The target is an ANTAR domain-containing protein from Streptomyces.

Target sequence: MTQHGHERPDGATGSDEEVAEEVAELKEEVAQLQQAVQSHAIVDQAIGLLVGLGQITPAEAWDALREVSMNTNTKLREVAETLIDWGCSGVLPGDIRAELEHRLMQQRRNSQCADVEPPTG

Starting minibinder sequence: NSKAIVEILMLRGEILAYKEYRKEAKKLLKKAKEFGAEKSFIEEIEDFIKELEKKIKYLKKKLEELEKENQ

Here is the predicted structure of the unmutated complex.
């Protein structure tokens, strides 16, 4: 039956083909981890921003980056770069960003008021 | 101050990310051994885990220094 009538499709439906597919999936998953590390801080920083600002676990942040990468056919480092760019310009909740900007403006005013009057504004 | 808070959060996140990468790599190593993957691939994962452990140690030292500077 499976002994020698068929070549790949039927004869390959055994455990050998399933093992090869599982090993190929493992190789892709290892490559994704290596890509995250070789992106050098970018993927890690995106995970850190997601964990710290999003109050989610590292596993959830990793899964989110992978899911976005897979669903958009975009490399992990590019997804992470996009999230970091949006984090700098728009990912922070508006009230938190406003508070941060307010504190930074007060710090800049204090430093400059010691030496120079601030611009009219 | 808020700049230091963001830097600490990002460094803590880096450490958590590498710990997650290590956890996933160890899971993949276990699966690779169970499926009988090539020895060279298994050694590749083992070396990668060692790199992750070295990075985690480095980042923890960096975090301790940063927290000491900011109390």
């Amino acid at each position: 039956m499976t002994q020698h009538g068929h070549e790949r499709p039927d004869g390959a439906t055994g455990s050998d083909e399933e093992v090869a597919e599982e090993v190929a999936e493992l190789k892709e998953e290892v490559a994704q981890l290596q890509q995250a590390v070789q992106s050098h801080a970018i993927v890690d920083q995106a995970i850190g921003l997601l964990v710290g600002l999003g109050q989610i676990t590292p596993a959830e942040a990793w899964d989110a980056l992978r899911e976005v990468s897979m669903n958009t056919n975009t490399k992990l480092r590019e997804v992470a770069e996009t999230l970091i760019d949006w984090g700098c310009s728009g990912v922070l909740p508006g009230d938190i960003r406003a508070e941060l900007e307010h504190r930074l403006m007060q710090q800049r005013r204090n430093s400059q008021c010691a030496d120079v009057e601030p611009p009219t504004g | 101050n808020s700049k230091a808070i963001v830097e600490i959060l990002m460094l803590r996140g880096e450490i958590l990310a590498y710990k997650e990468y290590r956890k996933e790599a160890k899971k993949l190593l276990k699966k690779a051994k169970e499926f009988g993957a090539e020895k060279s691939f298994i050694e590749e994962i083992e070396d990668f885990i060692k790199e992750l452990e070295k990075k985690i140690k480095y980042l923890k030292k960096k975090l301790e220094e940063l927290e000491k500077e900011n109390q």

All structures and outcomes here are computed rather than measured, so real binding may differ.

## Variant 1: L9I/F35Y/F48Y

L9I/F35Y/F48Y is predicted to be a neutral change. It reshapes an aliphatic side chain on the binder's first helix and adds a hydroxyl to an aromatic ring on each helix. Neither this variant nor the starting design can be placed reliably on the target, so there are no contacts to compare. The starting design remains the reference, the best design so far and the one that receives the next mutations.

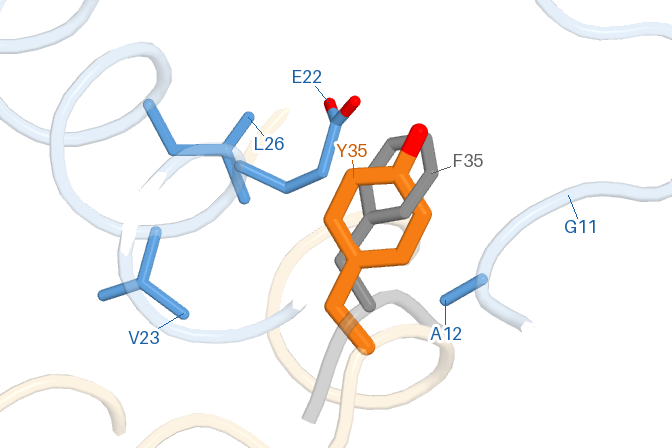
F35Y near target E22, V23 and L26, with the old binder overlaid on the new pose (old side chain gray, new one orange, target residues blue). In every panel, a dashed line is a polar contact in that particular model; some don't hold up in repeat predictions, and the text doesn't count them.

## Variant 2: S2Q

For S2Q, the computed verdict is a greatly improved binder. The design now takes a defined position on the target, yet the new glutamine, at the start of the first helix, makes no consistent contact with it. The contacts do not explain the gain, although glutamine's greater helical propensity might play a part. This variant becomes the reference.

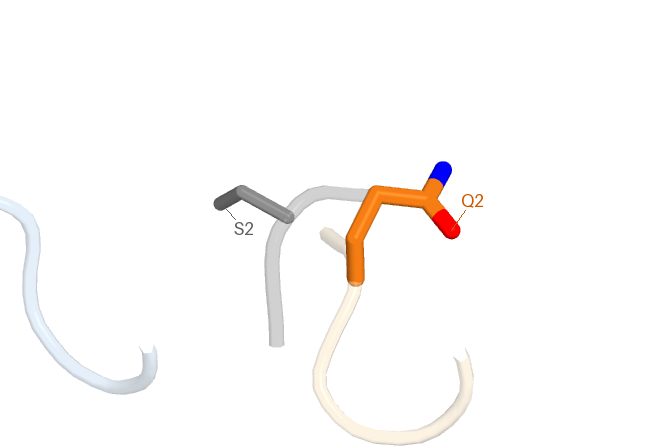
S2Q, with the old binder overlaid on the new pose and no target residue near enough to draw.

## Variant 3: E38A

Carrying E38A, the binder is expected to be much weaker than the reference. Binder E38 lies in the loop between the helices and forms a salt bridge with target K27. Alanine has neither the charge nor the reach for this pairing, and the binding mode becomes uncertain. The bridge probably helps to locate this end of the binder, and E38 is retained.

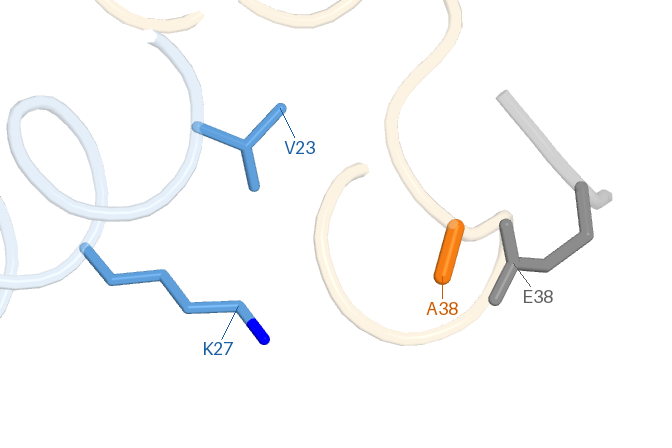
E38A beside target V23 and K27.

## Variant 4: E20Q/F35M/F41W

E20Q/F35M/F41W gives a far worse binder in the prediction. In the reference, binder F35 rests against target E22 and L26, binder F41 covers target L26, K27 and V30, and binder E20 has no regular partner. The variant no longer docks convincingly. Removing one ring and enlarging the other may upset the fit around target L26, but no single mutation can be blamed, and none is kept.

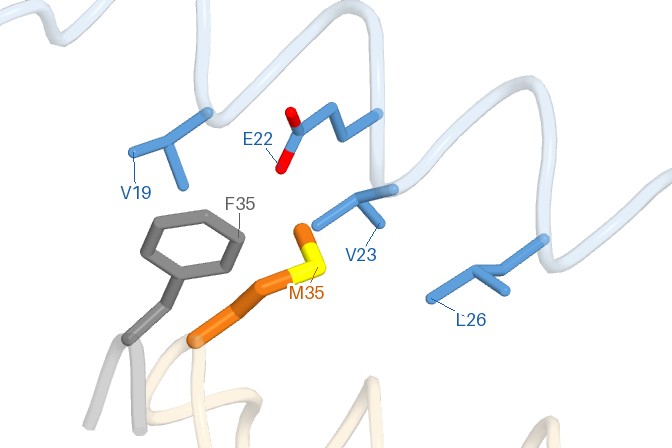
F35M with target V19, E22, V23 and L26.

## Variant 5: E20Y/K31N/E44F

The E20Y/K31N/E44F variant is modelled as an equivalent binder. On the second helix, E44 only grazes target V30 and Q34, whereas phenylalanine lies firmly against them. Binder N31 touches target L26 as the lysine did, and binder position 20 stays disengaged. The added hydrophobic packing brings no net benefit in this combination, so the reference stands.

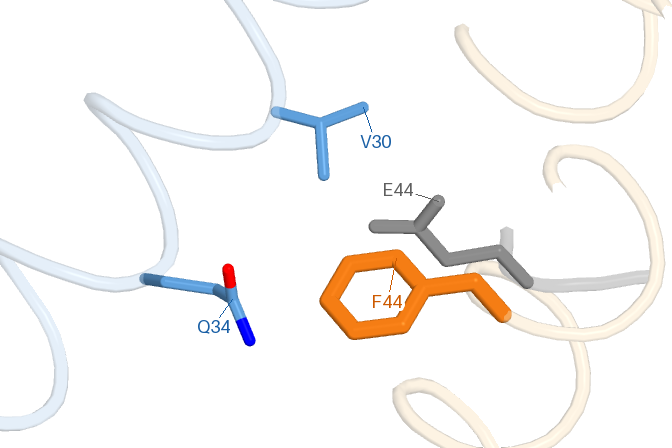
E44F next to target V30 and Q34.

## Variant 6: Q2R/K31R/F35L

With Q2R/K31R/F35L, the binder is predicted to be stronger than the reference. Binder R31 preserves the lysine's contact with target L26 and adds a salt bridge to target E29, a pairing that suits arginine's long reach and broad charged group. Binder L35 keeps the contact with target E22 but trades L26 for V23, while binder L28 now meets target L26. Binder R2, like the glutamine before it, finds no lasting partner.

The new bridge and the rearranged packing are both plausible causes, though their shares cannot be separated. All three mutations enter the reference.

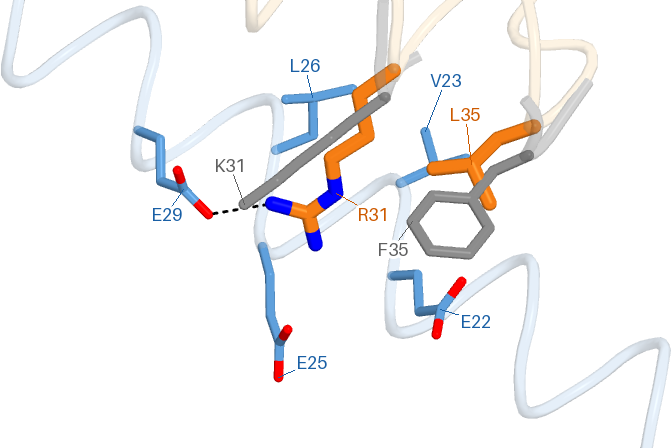
F35L and K31R along target E22, V23, L26 and E29.

## Variant 7: L9F/M10L/L16F

L9F/M10L/L16F is expected to make a worse binder. In the reference, binder L9 lies against target L49, G52 and L53, and binder M10 against target Q45, L49 and I84. After mutation, F9 retains only target G52 and L10 only target Q45, while F16 loses the leucine's faint touch on target P58. Withdrawal of the first helix from this largely hydrophobic patch is a likely reason for the decline. The mutations are dropped.

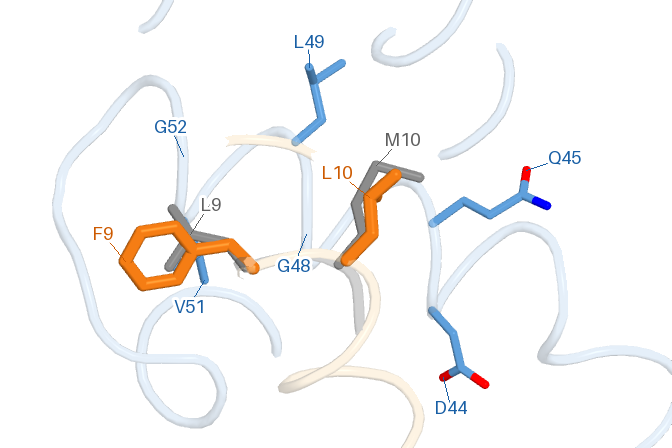
L9F and M10L near target Q45, G48, L49 and G52, with the old binder overlaid on the new pose.

## Variant 8: I5S/Y21F/I45W

For I5S/Y21F/I45W, the predicted verdict is a severely impaired binder. Binder Y21 normally sits on target L33 and V37 and hydrogen bonds to target D44. Binder I45 contacts target V30, and binder I5 has no stable contact.

The variant has no dependable placement, and each mutation offers a possible reason. Phenylalanine lacks the hydrogen-bonding hydroxyl, tryptophan may be too bulky, and serine may destabilize the first helix. The reference is unchanged.

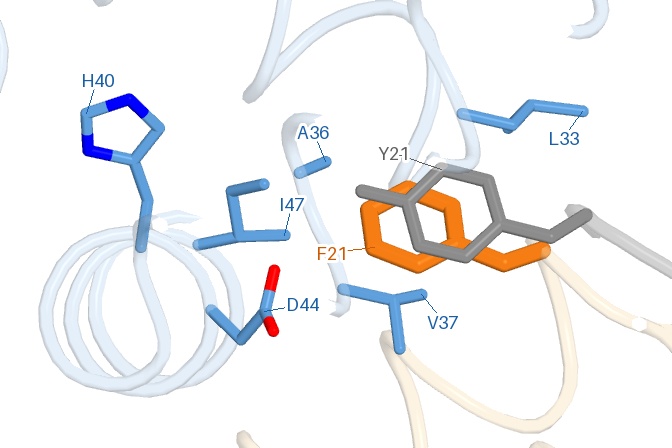
Y21F among target L33, V37, H40 and D44.

## Variant 9: L9I/R31H/E38Y

Carrying L9I/R31H/E38Y, the binder is computed to be far weaker than the reference. Binder H31 still contacts target L26 but gives up the salt bridge to target E29, and Y38 gives up the one to target K27. Binder I9 merely brushes target G48 and G52, leaving L49 and L53 behind. Elsewhere, binder Y21 gains target H40 and binder V6 loses target G87. Lost charge pairing and looser packing may both contribute, and the variant is set aside.

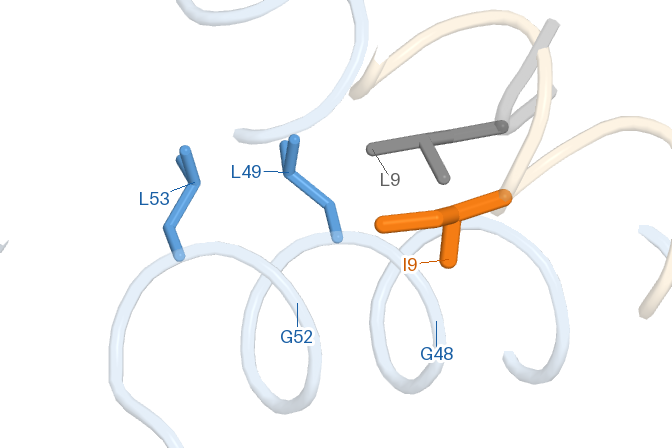
L9I facing target G48, L49, G52 and L53.

## Variant 10: M10L

M10L alone makes predicted binding much worse. Methionine extends to target Q45, L49 and I84, whereas leucine reaches only Q45. Although the swap looks conservative, leucine is shorter and branched, and it apparently cannot follow methionine's flexible chain onto the hydrophobic surface. This may also account for the decline in variant 7, though the contacts do not show why that one is milder. M10 stays.

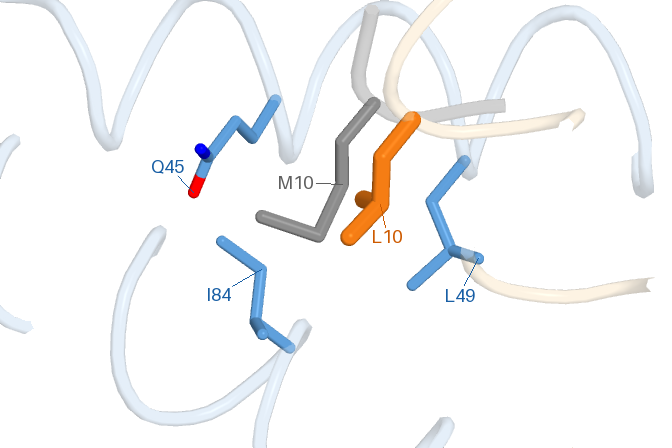
M10L with target Q45, L49 and I84.

## Variant 11: V6M/L9F/E44Q

The V6M/L9F/E44Q variant is modelled as an improved binder. Binder M6 holds the valine's contacts with target L49 and G87, and its longer chain also reaches target L53. Binder F9 covers target L49, G52 and L53 as leucine did, and Q44 skims target V30 and Q34 as glutamate did.

Fuller coverage of the hydrophobic patch is a reasonable explanation, though no mutation is isolated. F9 is better engaged here, beside M10, than beside L10 in variant 7, which suggests that its fit depends on its neighbors. This variant becomes the reference.

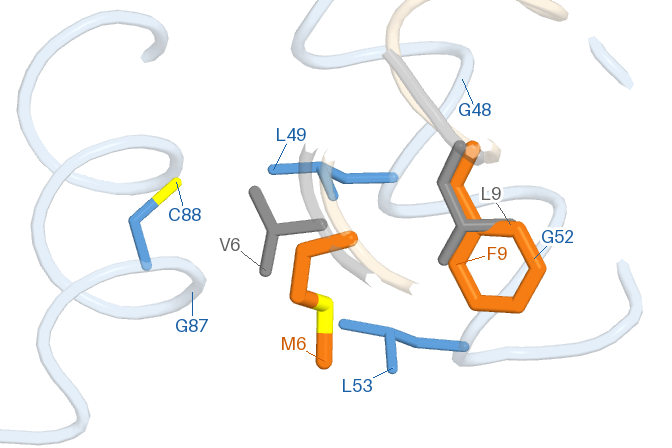
L9F and V6M against target L49, G52, L53 and G87.

## Variant 12: M6I/M10L/E20Q

With M6I/M10L/E20Q, binding is expected to be much weaker than in the reference. Binder I6 loses the methionine's hold on target L49, L53 and G87, and L10 again keeps only target Q45. Binder F9, E14 and L52 also part from target L53, Q45 and V37, respectively. Binder Q20 picks up target P58 and A59, but this seems poor compensation for replacing both methionines with shorter, branched residues. Nothing is carried forward.

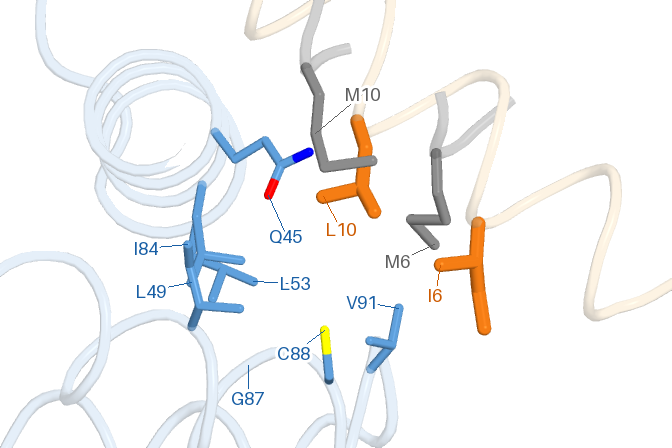
M10L and M6I near target Q45, L49, L53, I84 and G87.

## Variant 13: E24Q

E24Q is computed to be a neutral change. Glutamate and glutamine at this first-helix position both lean on target L33. That contact probably relies on the carbon chain they share, leaving the charge with little to do. The reference keeps E24.

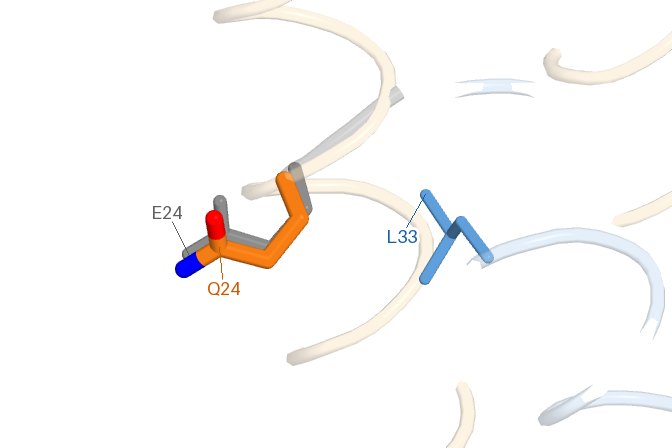
E24Q beside target L33.

## Variant 14: M10L

For M10L, now alongside M6 and F9, the predicted verdict is a greatly impaired binder. Leucine once more keeps target Q45 and loses L49 and I84, and binder M6 and F9 both slip off target L53. Binder L16 gains target P58, while binder E14 moves from target Q45 to D44, bringing negative charges close together. The larger neighbors evidently cannot stand in for M10, which is retained.

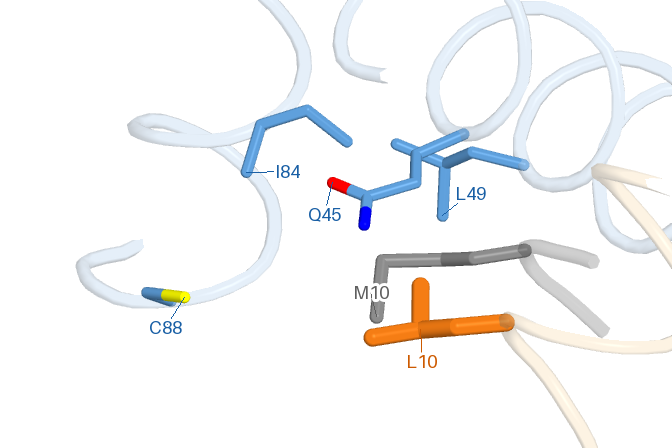
M10L with target Q45, L49, I84 and C88.

## Variant 15: M10L/L16F/L28I

Carrying M10L/L16F/L28I, the binder is predicted to be far weaker than the reference. It shifts on the target, and the previously unengaged position 16 sets its new ring against target G48, V51 and G52. Binder L10 touches target Q45 and I84 but misses L49, while I28 keeps the leucine's contacts with target L26, E29 and V30.

Binder M6 exchanges target L49 and L53 for C88, binder F9 leaves target G52, and binder E20 and Y21 meet target P58. The new contacts appear not to replace the packing lost around target L49, and the reference stands.

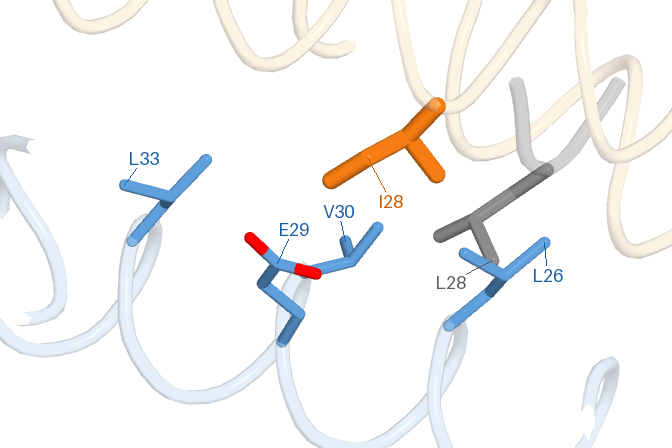
L28I among target L26, E29, V30 and L33.

## Variant 16: E14S

E14S gives a much worse binder in the prediction. Glutamate on the first helix lies against target Q45, but the short serine hardly reaches target D44 and Q45, and binder Y21 loses target L33. Since E14 forms no salt bridge with the target, its value may lie in its length or its support of the helix. The mutation is not kept.

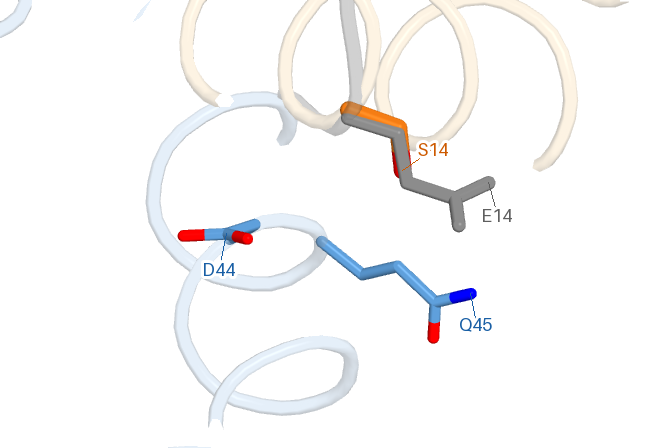
E14S near target D44 and Q45, with the old binder overlaid on the new pose.

## The final design and what the target favors

The best design overall is variant 11, which differs from the start by S2R/V6M/L9F/K31R/F35L/E44Q. It is predicted to bind far better than the starting design, with a confidently modelled interface.

Final sequence: NRKAIMEIFMLRGEILAYKEYRKEAKKLLKRAKELGAEKSFIEQIEDFIKELEKKIKYLKKKLEELEKENQ

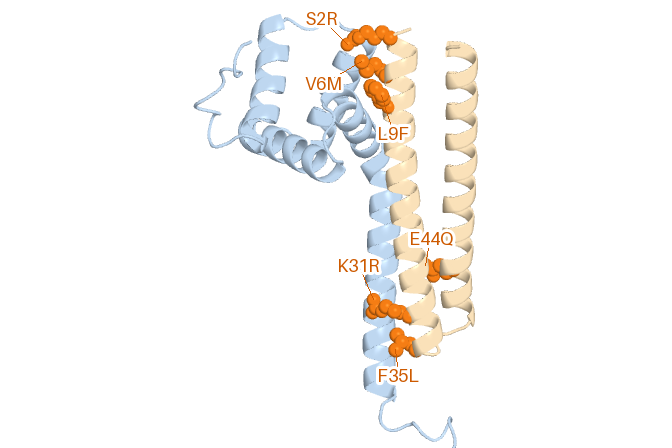
The whole final complex, with the target pale blue, the binder pale orange and the side chains that differ from the start as orange spheres.

The predictions favor generous hydrophobic coverage of target L49, L53 and I84, supplied by binder M6, F9 and M10. Methionine at position 10 has the clearest support, since every variant with leucine there loses its contact with target L49 and fares worse.

In the middle of the interface, they favor glutamate over serine at binder position 14, against target Q45. The best design also keeps binder Y21, with its ring on target L33 and V37 and its hydrogen bond to target D44. Toward the loop, hydrophobic binder residues L28, L35, F41 and I45 together cover target V23, L26 and V30, flanked by charge pairs from binder R31 to target E29 and from binder E38 to target K27.

The changes most clearly disfavored are M10L, E14S and E38A, each costly alone. Tryptophan at binder position 41 or 45 and removal of the Y21 hydroxyl also warrant caution, though they appear only in combinations. Across these predictions, keeping the hydrophobic packing and charge pairs intact seems to matter more than adding contacts at the edges.